# A nanobody against inorganic pyrophosphatase

The surface this nanobody covers on inorganic pyrophosphatase, the enzyme that splits pyrophosphate into phosphate, spans helices, a short loop and a neighbouring stretch of strand. Exposed hydrophobic side chains lie there among acidic and basic ones. All the structures here are computed, and every effect on binding is inferred from those predicted complexes rather than measured.

Target sequence: MINPWHDVQIGKEAPEYVMGVIEIPKGSKGKYELDKKTGMLILDRVLFSAVHYPANYGFIPQTFCEDHDPLDILIISQIDIPSMTLVKAKVIGVMRMIDGGEADDKIIAVAADDQSVNYINDIDELPPHLMKEVHRFFEDYKKLESKEVKVEDFLGRDEAYRIIQESIELYDKNFRTQR

Starting nanobody: QVQLQESGGGLVQAGGSLRLSCAASERISDFYGIGWFRQGPGKEREFAAAINIVFDITYYADSVKGRFTISRDNDKNTVYLQMNSLKPDDTAVYYCAARAKGSGLLFRQLEAYNYWGQGTQVTVSS

Folding the sequences together gives this model.
Amino acid sequence: MINPWHDVQIGKEAPEYVMGVIEIPKGSKGKYELDKKTGMLILDRVLFSAVHYPANYGFIPQTFCEDHDPLDILIISQIDIPSMTLVKAKVIGVMRMIDGGEADDKIIAVAADDQSVNYINDIDELPPHLMKEVHRFFEDYKKLESKEVKVEDFLGRDEAYRIIQESIELYDKNFRTQR
Amino acid sequence: QVQLQESGGGLVQAGGSLRLSCAASERISDFYGIGWFRQGPGKEREFAAAINIVFDITYYADSVKGRFTISRDNDKNTVYLQMNSLKPDDTAVYYCAARAKGSGLLFRQLEAYNYWGQGTQVTVSS
């Protein structure tokens, strides 16, 4: 059985370009997550708030974070990209946030093959209103679930590269040593 | 040479309002962010509020959220801190700070800021 977390390669151009596995299409009110046991998507929940994902959302394969999940990625594109699609993503920054008292970083990227966005090289080149929408979405989407999320900062691509490299190293330590 | 000048401090009764101004010698749009920090009697300098100039996103310390509002006027090269419902605990010297291009540091961290004003005293009487 294929498990996209382990069986999809991150790509030889990491951390500047990474492969992303889409879980949740842009505009979705459904929160889909990879089921680590089956490799399928599971509907974790329909969002309680009247909000929709502001961009395509998923994870970077062959990464591991302190919360025992793969590193999350938000992939900006002019289209909504179906769940379980592999997307080459150009890394442009990172959103640092606190969710339930714990750090929860999200890589910000643009779809490398989307001409409408692939000219963007760093997060400060994004339209300011788009980033306001991203900020509001992540702080608001759990409010009717009585959970607090705090967006701490948006940082550029060099910090994003460092975080990706750390998550690759942690993955190698935890999953490749079991061979 | 970047220079920041705070103004608008003073004495106010509890429950009152003040608006602080931070005038910059350079265009506000040339900074990544502008923040306000404060130092109360016998306390360390602490974060109060900040604005990410690039994305126009605002940040507030929990102790001031809902009462303080940070804003900017690019034409006047000025950032404002509107302080409402003031409490005696808000008594402090308020410092304006500016940060150039982003780093791995957060907006609430003192170390993220490259340039500092001289401060303006705010005193809230009970």

Numbering runs sequentially along each chain, without an antibody numbering scheme. Every mutation is in the nanobody, and each variant is built on and compared with the baseline, the best design so far. The starting design has no reliably predicted pose on the target.

## The CDR2 loop and its neighbours

What does I57V, which shortens a CDR2 side chain by one carbon, do? The modelled interaction gets weaker. Neither design settles into a trustworthy pose, so no contact explains the difference, and the starting design remains the baseline.

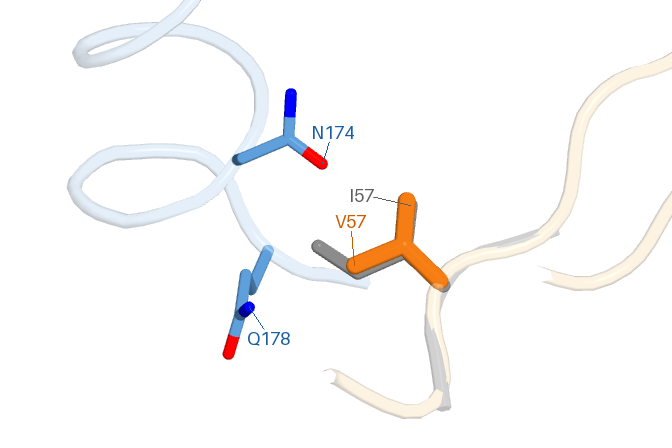
I57V near target N174 and Q178, with the old binder laid onto the new pose, the old side chain gray, the new one orange and target residues blue. Here and below, any dashes link polar atoms that lie close in one sampled model; a bond that most other predictions lack is treated as absent in the text.

How does Y32H/F55L/I57L, with one mutation in CDR1 and two in CDR2, compare? Predicted binding weakens, and the variant is dropped. Two aromatic side chains give way to smaller ones, but the pose is still too uncertain to say whether that matters.

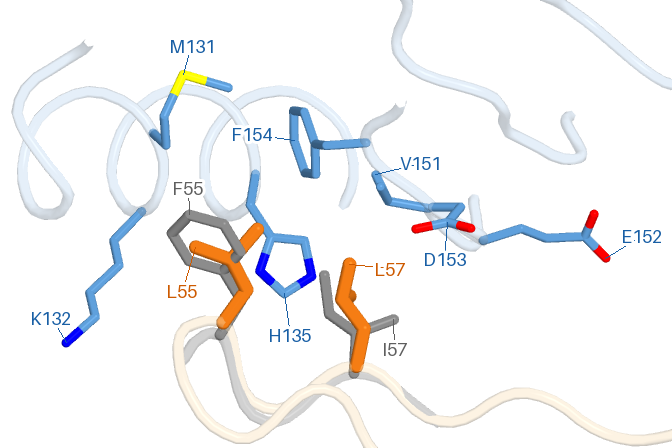
F55L and I57L near target M131, K132, H135 and F154, with the old binder laid onto the new pose.

What happens when F55K/Y59R/L106R brings positive charge to CDR2 and CDR3? The interaction is again weaker in the model, leaving the baseline unchanged. Basic side chains can pair with acidic ones on a target, yet no dependable pose emerges here to interpret.

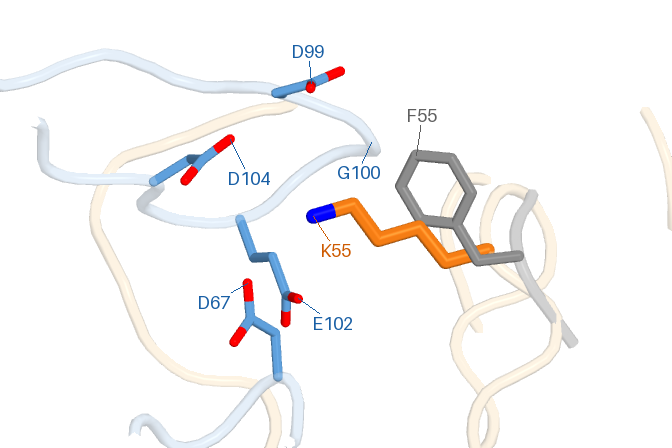
F55K near target D67, D99, E102 and D104, with the old binder laid onto the new pose.

What comes of F55W/G104T/R108S, which alters the same loops? The modelled interaction gets stronger, and this becomes the baseline, now with a credible pose. In CDR2, W55 packs against the target's I123, D124, M131 and F154 and hydrogen-bonds to the backbone of F154. In CDR3, T104 only grazes target R96, L155, E159 and R162, while S108 makes no lasting contact.

Tryptophan offers a broad nonpolar face and a ring NH that can donate a hydrogen bond, a good match for this largely hydrophobic patch. It is the likeliest contributor, though the three mutations are not tested separately.

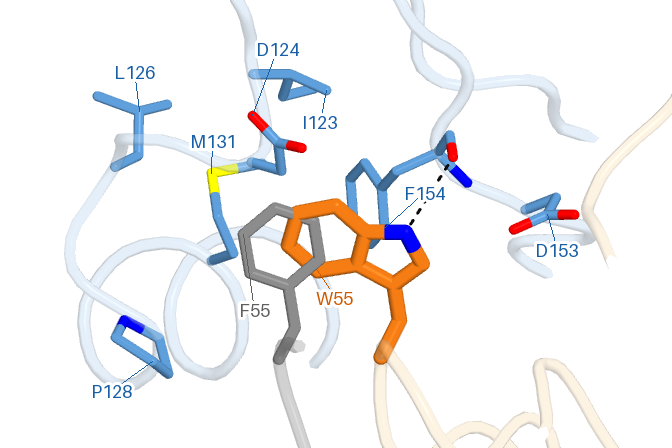
F55W with target I123, D124, L126, P128, M131, D153 and F154.

## CDR3 and the target's strand

Where does Y32S/T104Y/F107Q take the design? Predicted binding strengthens, and all three mutations enter the baseline. In CDR1, Y32 had packed against target D153 and hydrogen-bonded to it and to the F154 backbone, whereas S32 has no steady contact. Y104, like the threonine before it, only brushes the target. F107 had just skimmed target D153, but Q107 packs against it, bonds to it through its own backbone and hydrogen-bonds to the backbone of target E152. A polar amide plausibly suits an exposed strand better than a phenyl ring does.

The pose also shifts. Nanobody V54 now rests on target D124, and W55 gains packing on target P128 while moving its hydrogen bond from the backbone of F154 to that of L126. Nanobody N52 loses a hydrogen bond to target D153, and nanobody D56 loses a salt bridge to target K132. With so much moving, no single mutation can take the credit.

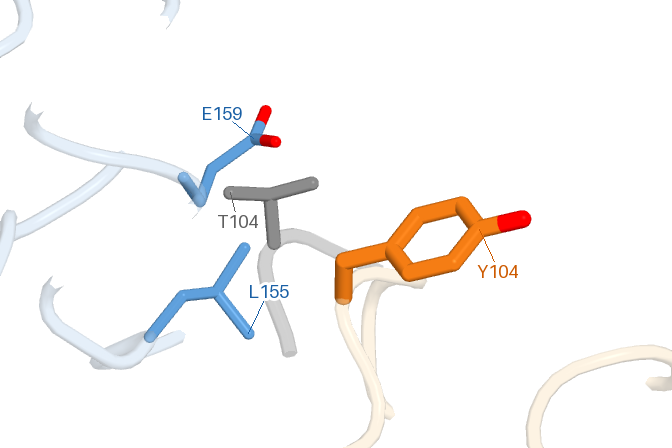
T104Y beside target L155 and E159, with the old binder laid onto the new pose.

What if Y104T alone puts the threonine back? The modelled interaction grows stronger, and T104 is carried forward. Both side chains make only glancing contact with target L155 and E159, so the contacts do not explain the gain. The large ring may simply be a poor fit at this edge. The previous variant apparently improved despite its tyrosine.

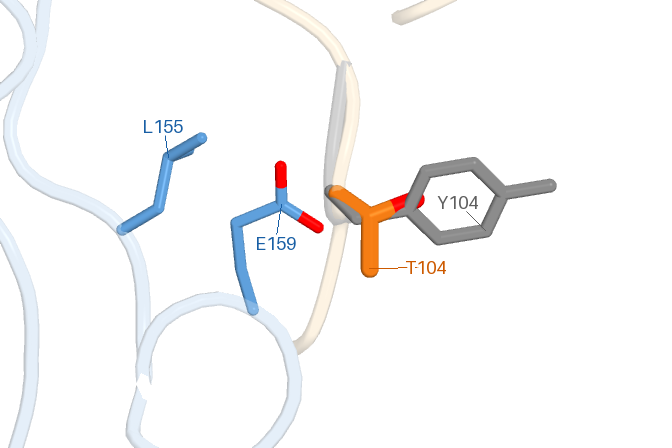
Y104T beside target L155 and E159.

Does L110P, further along CDR3, make a difference? It strengthens the predicted interaction and joins the baseline. Neither leucine nor proline holds a contact with the target, but nanobody T104 now packs against target E159. Proline restricts the backbone, so it may help indirectly by setting the shape of the loop.

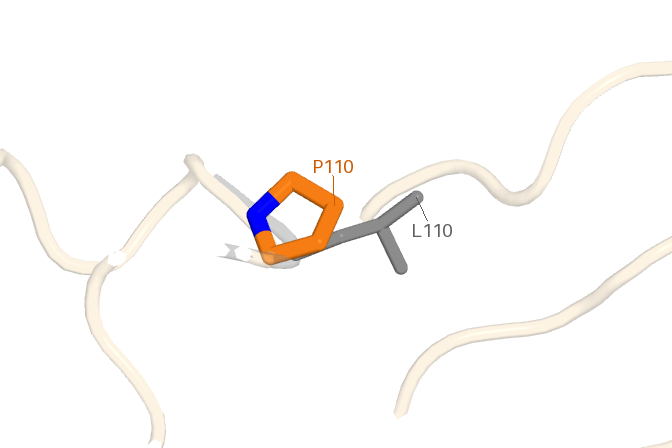
L110P, with no target residue close enough to be drawn.

How does the design respond to T58Y/R99S/T104Q? Modelled binding becomes far weaker and the pose is no longer reliable, so the baseline stands. Before the change, T58 in CDR2 lightly touched target H135, R99 in CDR3 formed a salt bridge with target D153, and T104 packed against target E159. Serine cannot supply that charge pairing, which makes R99S a reasonable suspect, but the two larger side chains could also be responsible.

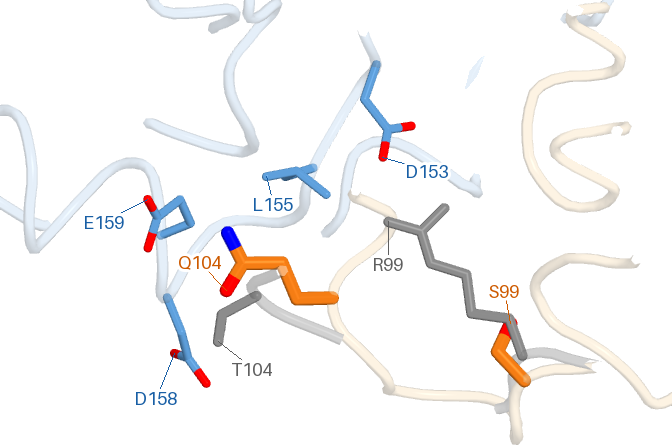
T104Q and R99S near target D153, L155, D158 and E159, with the variant laid onto the earlier design's pose.

## Across the helix and strand contacts

What is the effect of V54K/W55F/Q107A? The modelled interaction gets weaker, and the variant is set aside. V54 had packed against target D124, while K54 only skims D124, L126 and P128. F55 keeps tryptophan's packing on target I123, P128 and M131 but loses D124 and F154, and it has no donor for the L126 backbone. A107 retains only the backbone hydrogen bond to target D153.

Elsewhere, nanobody D56 regains its salt bridge to target K132, and nanobody I57 and Y59 pack on target F154 and D153, respectively. These gains evidently fall short, perhaps because the smaller ring at 55 covers less of its patch.

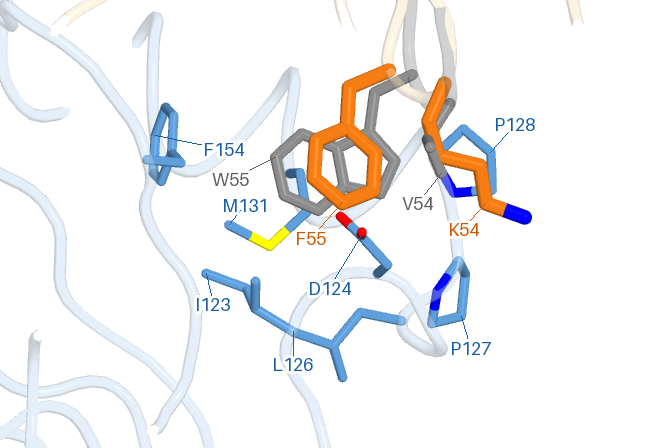
W55F and V54K with target I123, D124, L126, P128, M131 and F154.

How does V54I/Y59E/L106F fare? Predicted binding falls sharply and no convincing pose remains, so none of it is kept. In the baseline, V54 packs on target D124, Y59 on target E152, and L106 on target R96 and E152. Glutamate at 59 would put a negative charge near the target's acidic E152 and D153, so repulsion is plausible. Extra bulk at 54 or 106 might also disturb the fit.

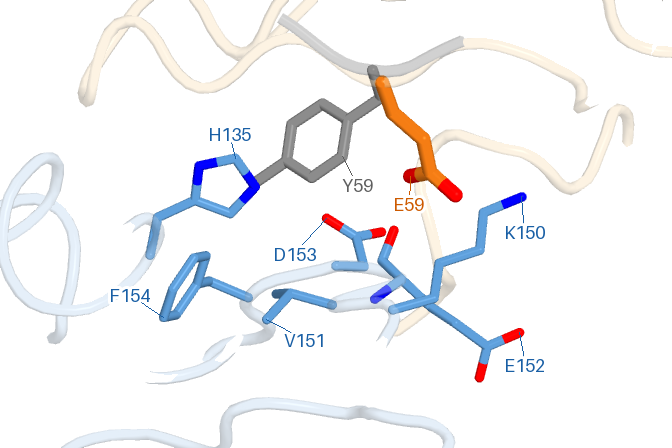
Y59E near target K150, E152, D153 and F154, with the variant laid onto the earlier design's pose.

Is R99K, which keeps the positive charge, an even exchange? No, the interaction weakens in the model, and arginine stays. Lysine still forms the salt bridge with target D153, so the contacts alone do not show why. Arginine's longer reach and flat guanidinium group may hold the carboxylate in a better geometry.

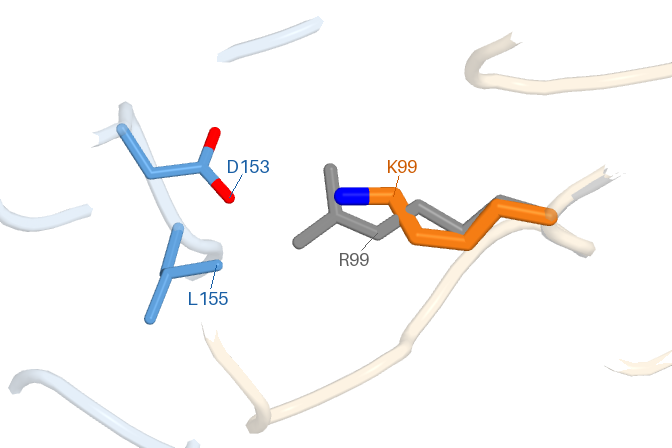
R99K with target D153 and L155.

## Around the rim of the interface

What does D56E/T104S/Q109E change? The modelled interaction stays about the same, and the baseline is retained. E56 brushes target K132 as the aspartate did, S104 packs on target E159 as the threonine did, and position 109 has no steady contact either way. These positions seem to tolerate modest changes, at least in this combination.

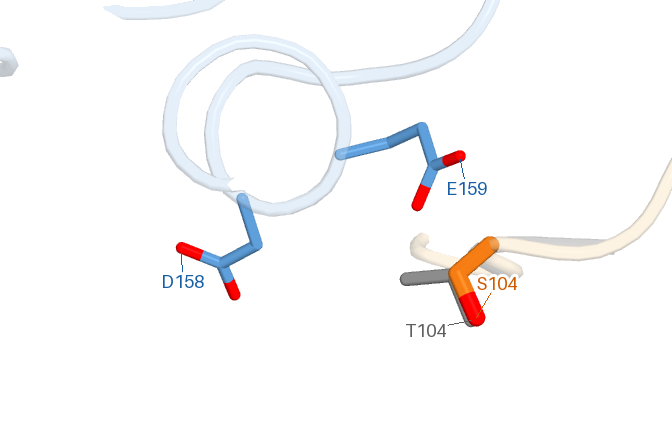
T104S beside target D158 and E159.

Does the branching of a CDR3 side chain matter in L105I? Predicted binding is essentially unchanged, so leucine stays. Both isomers make only light contact with target D153 and L155. A new backbone-to-backbone hydrogen bond joins nanobody S103 to target G156, but it brings no clear benefit.

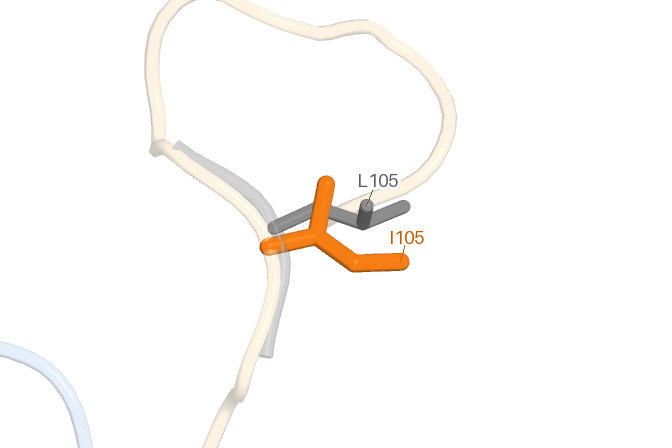
L105I, with no target residue close enough to be drawn.

What follows from S32Y/I53L/Q107A, which touches all three CDRs? The modelled interaction holds roughly level, and the baseline is not replaced. The restored Y32 hydrogen-bonds to the backbone of target F154, while position 53 has no lasting contact before or after. A107 gives up glutamine's bond to the target E152 backbone and its packing on D153, but keeps the backbone bond to D153. Nanobody I57 and Y59 again gain packing on target F154 and D153. Gains may offset losses here, so glutamine is not indispensable, although alanine is never tested alone.

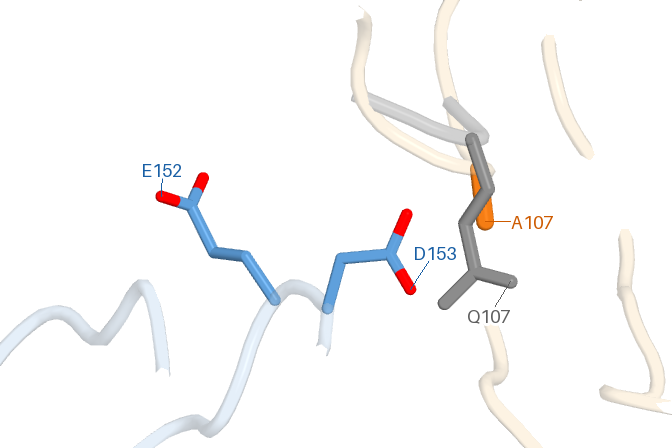
Q107A with target E152 and D153.

And how does V54K/W55Y/T104Y compare? The predicted interaction is far weaker, and the variant is discarded. K54 packs on target D124 as valine did and adds a hydrogen bond to its backbone. Y55 packs on target D124, P128 and M131, but loses tryptophan's packing on I123 and F154 and bonds to the backbone of I123 instead of L126. Y104 merely grazes target L155 and E159, where threonine packed on E159.

Tyrosine at 104 has already compared poorly with threonine, and thinner coverage of the hydrophobic patch probably adds to the cost. Both variants that replace W55 also carry V54K, so those effects cannot be separated.

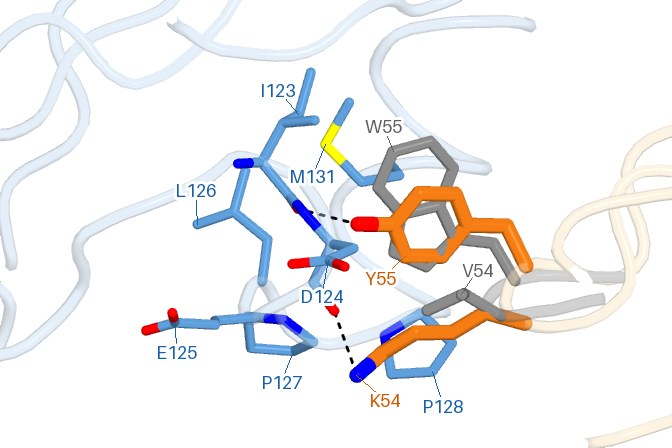
W55Y and V54K with target I123, D124, L126, P128 and M131.

## What the target wants from a binder

The best design overall carries Y32S/F55W/G104T/F107Q/R108S/L110P. Its interface is confidently predicted, and its modelled interaction is far stronger than that of the starting design.

Final nanobody: QVQLQESGGGLVQAGGSLRLSCAASERISDFSGIGWFRQGPGKEREFAAAINIVWDITYYADSVKGRFTISRDNDKNTVYLQMNSLKPDDTAVYYCAARAKGSTLLQSQPEAYNYWGQGTQVTVSS

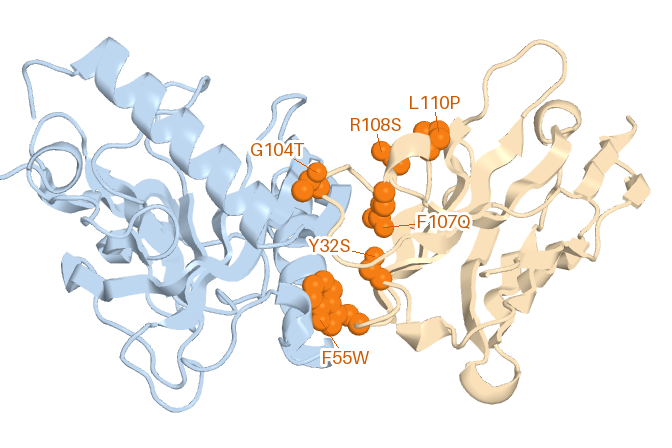
The whole final complex, with the target pale blue, the binder pale orange and side chains that differ from the start as orange spheres.

On the helical side, the predictions favor tryptophan at nanobody position 55, covering the target's I123, D124, P128, M131 and F154 and bonding to the L126 backbone. Compact hydrophobic residues flank it, with V54 on target D124 and I57 on target M131, K132 and H135.

Along the strand, they favor arginine over lysine at 99 to pair with target D153, and a hydrogen bond from the backbone of 107 to D153, with glutamine there also reaching the E152 backbone. Nanobody Y59 packs on target E152, L106 packs on target R96 and E152, and framework D62 forms a salt bridge with target K150. A small threonine or serine at 104 suits the edge by target E159, and proline at 110 appears to help without a contact of its own.

The clearest changes to avoid are tyrosine at 104 and lysine at 99, each compared in isolation. On the less certain evidence of combined mutations, the predictions also argue against a smaller ring at 55, lysine at 54, an acid at 59 and losing the positive charge at 99.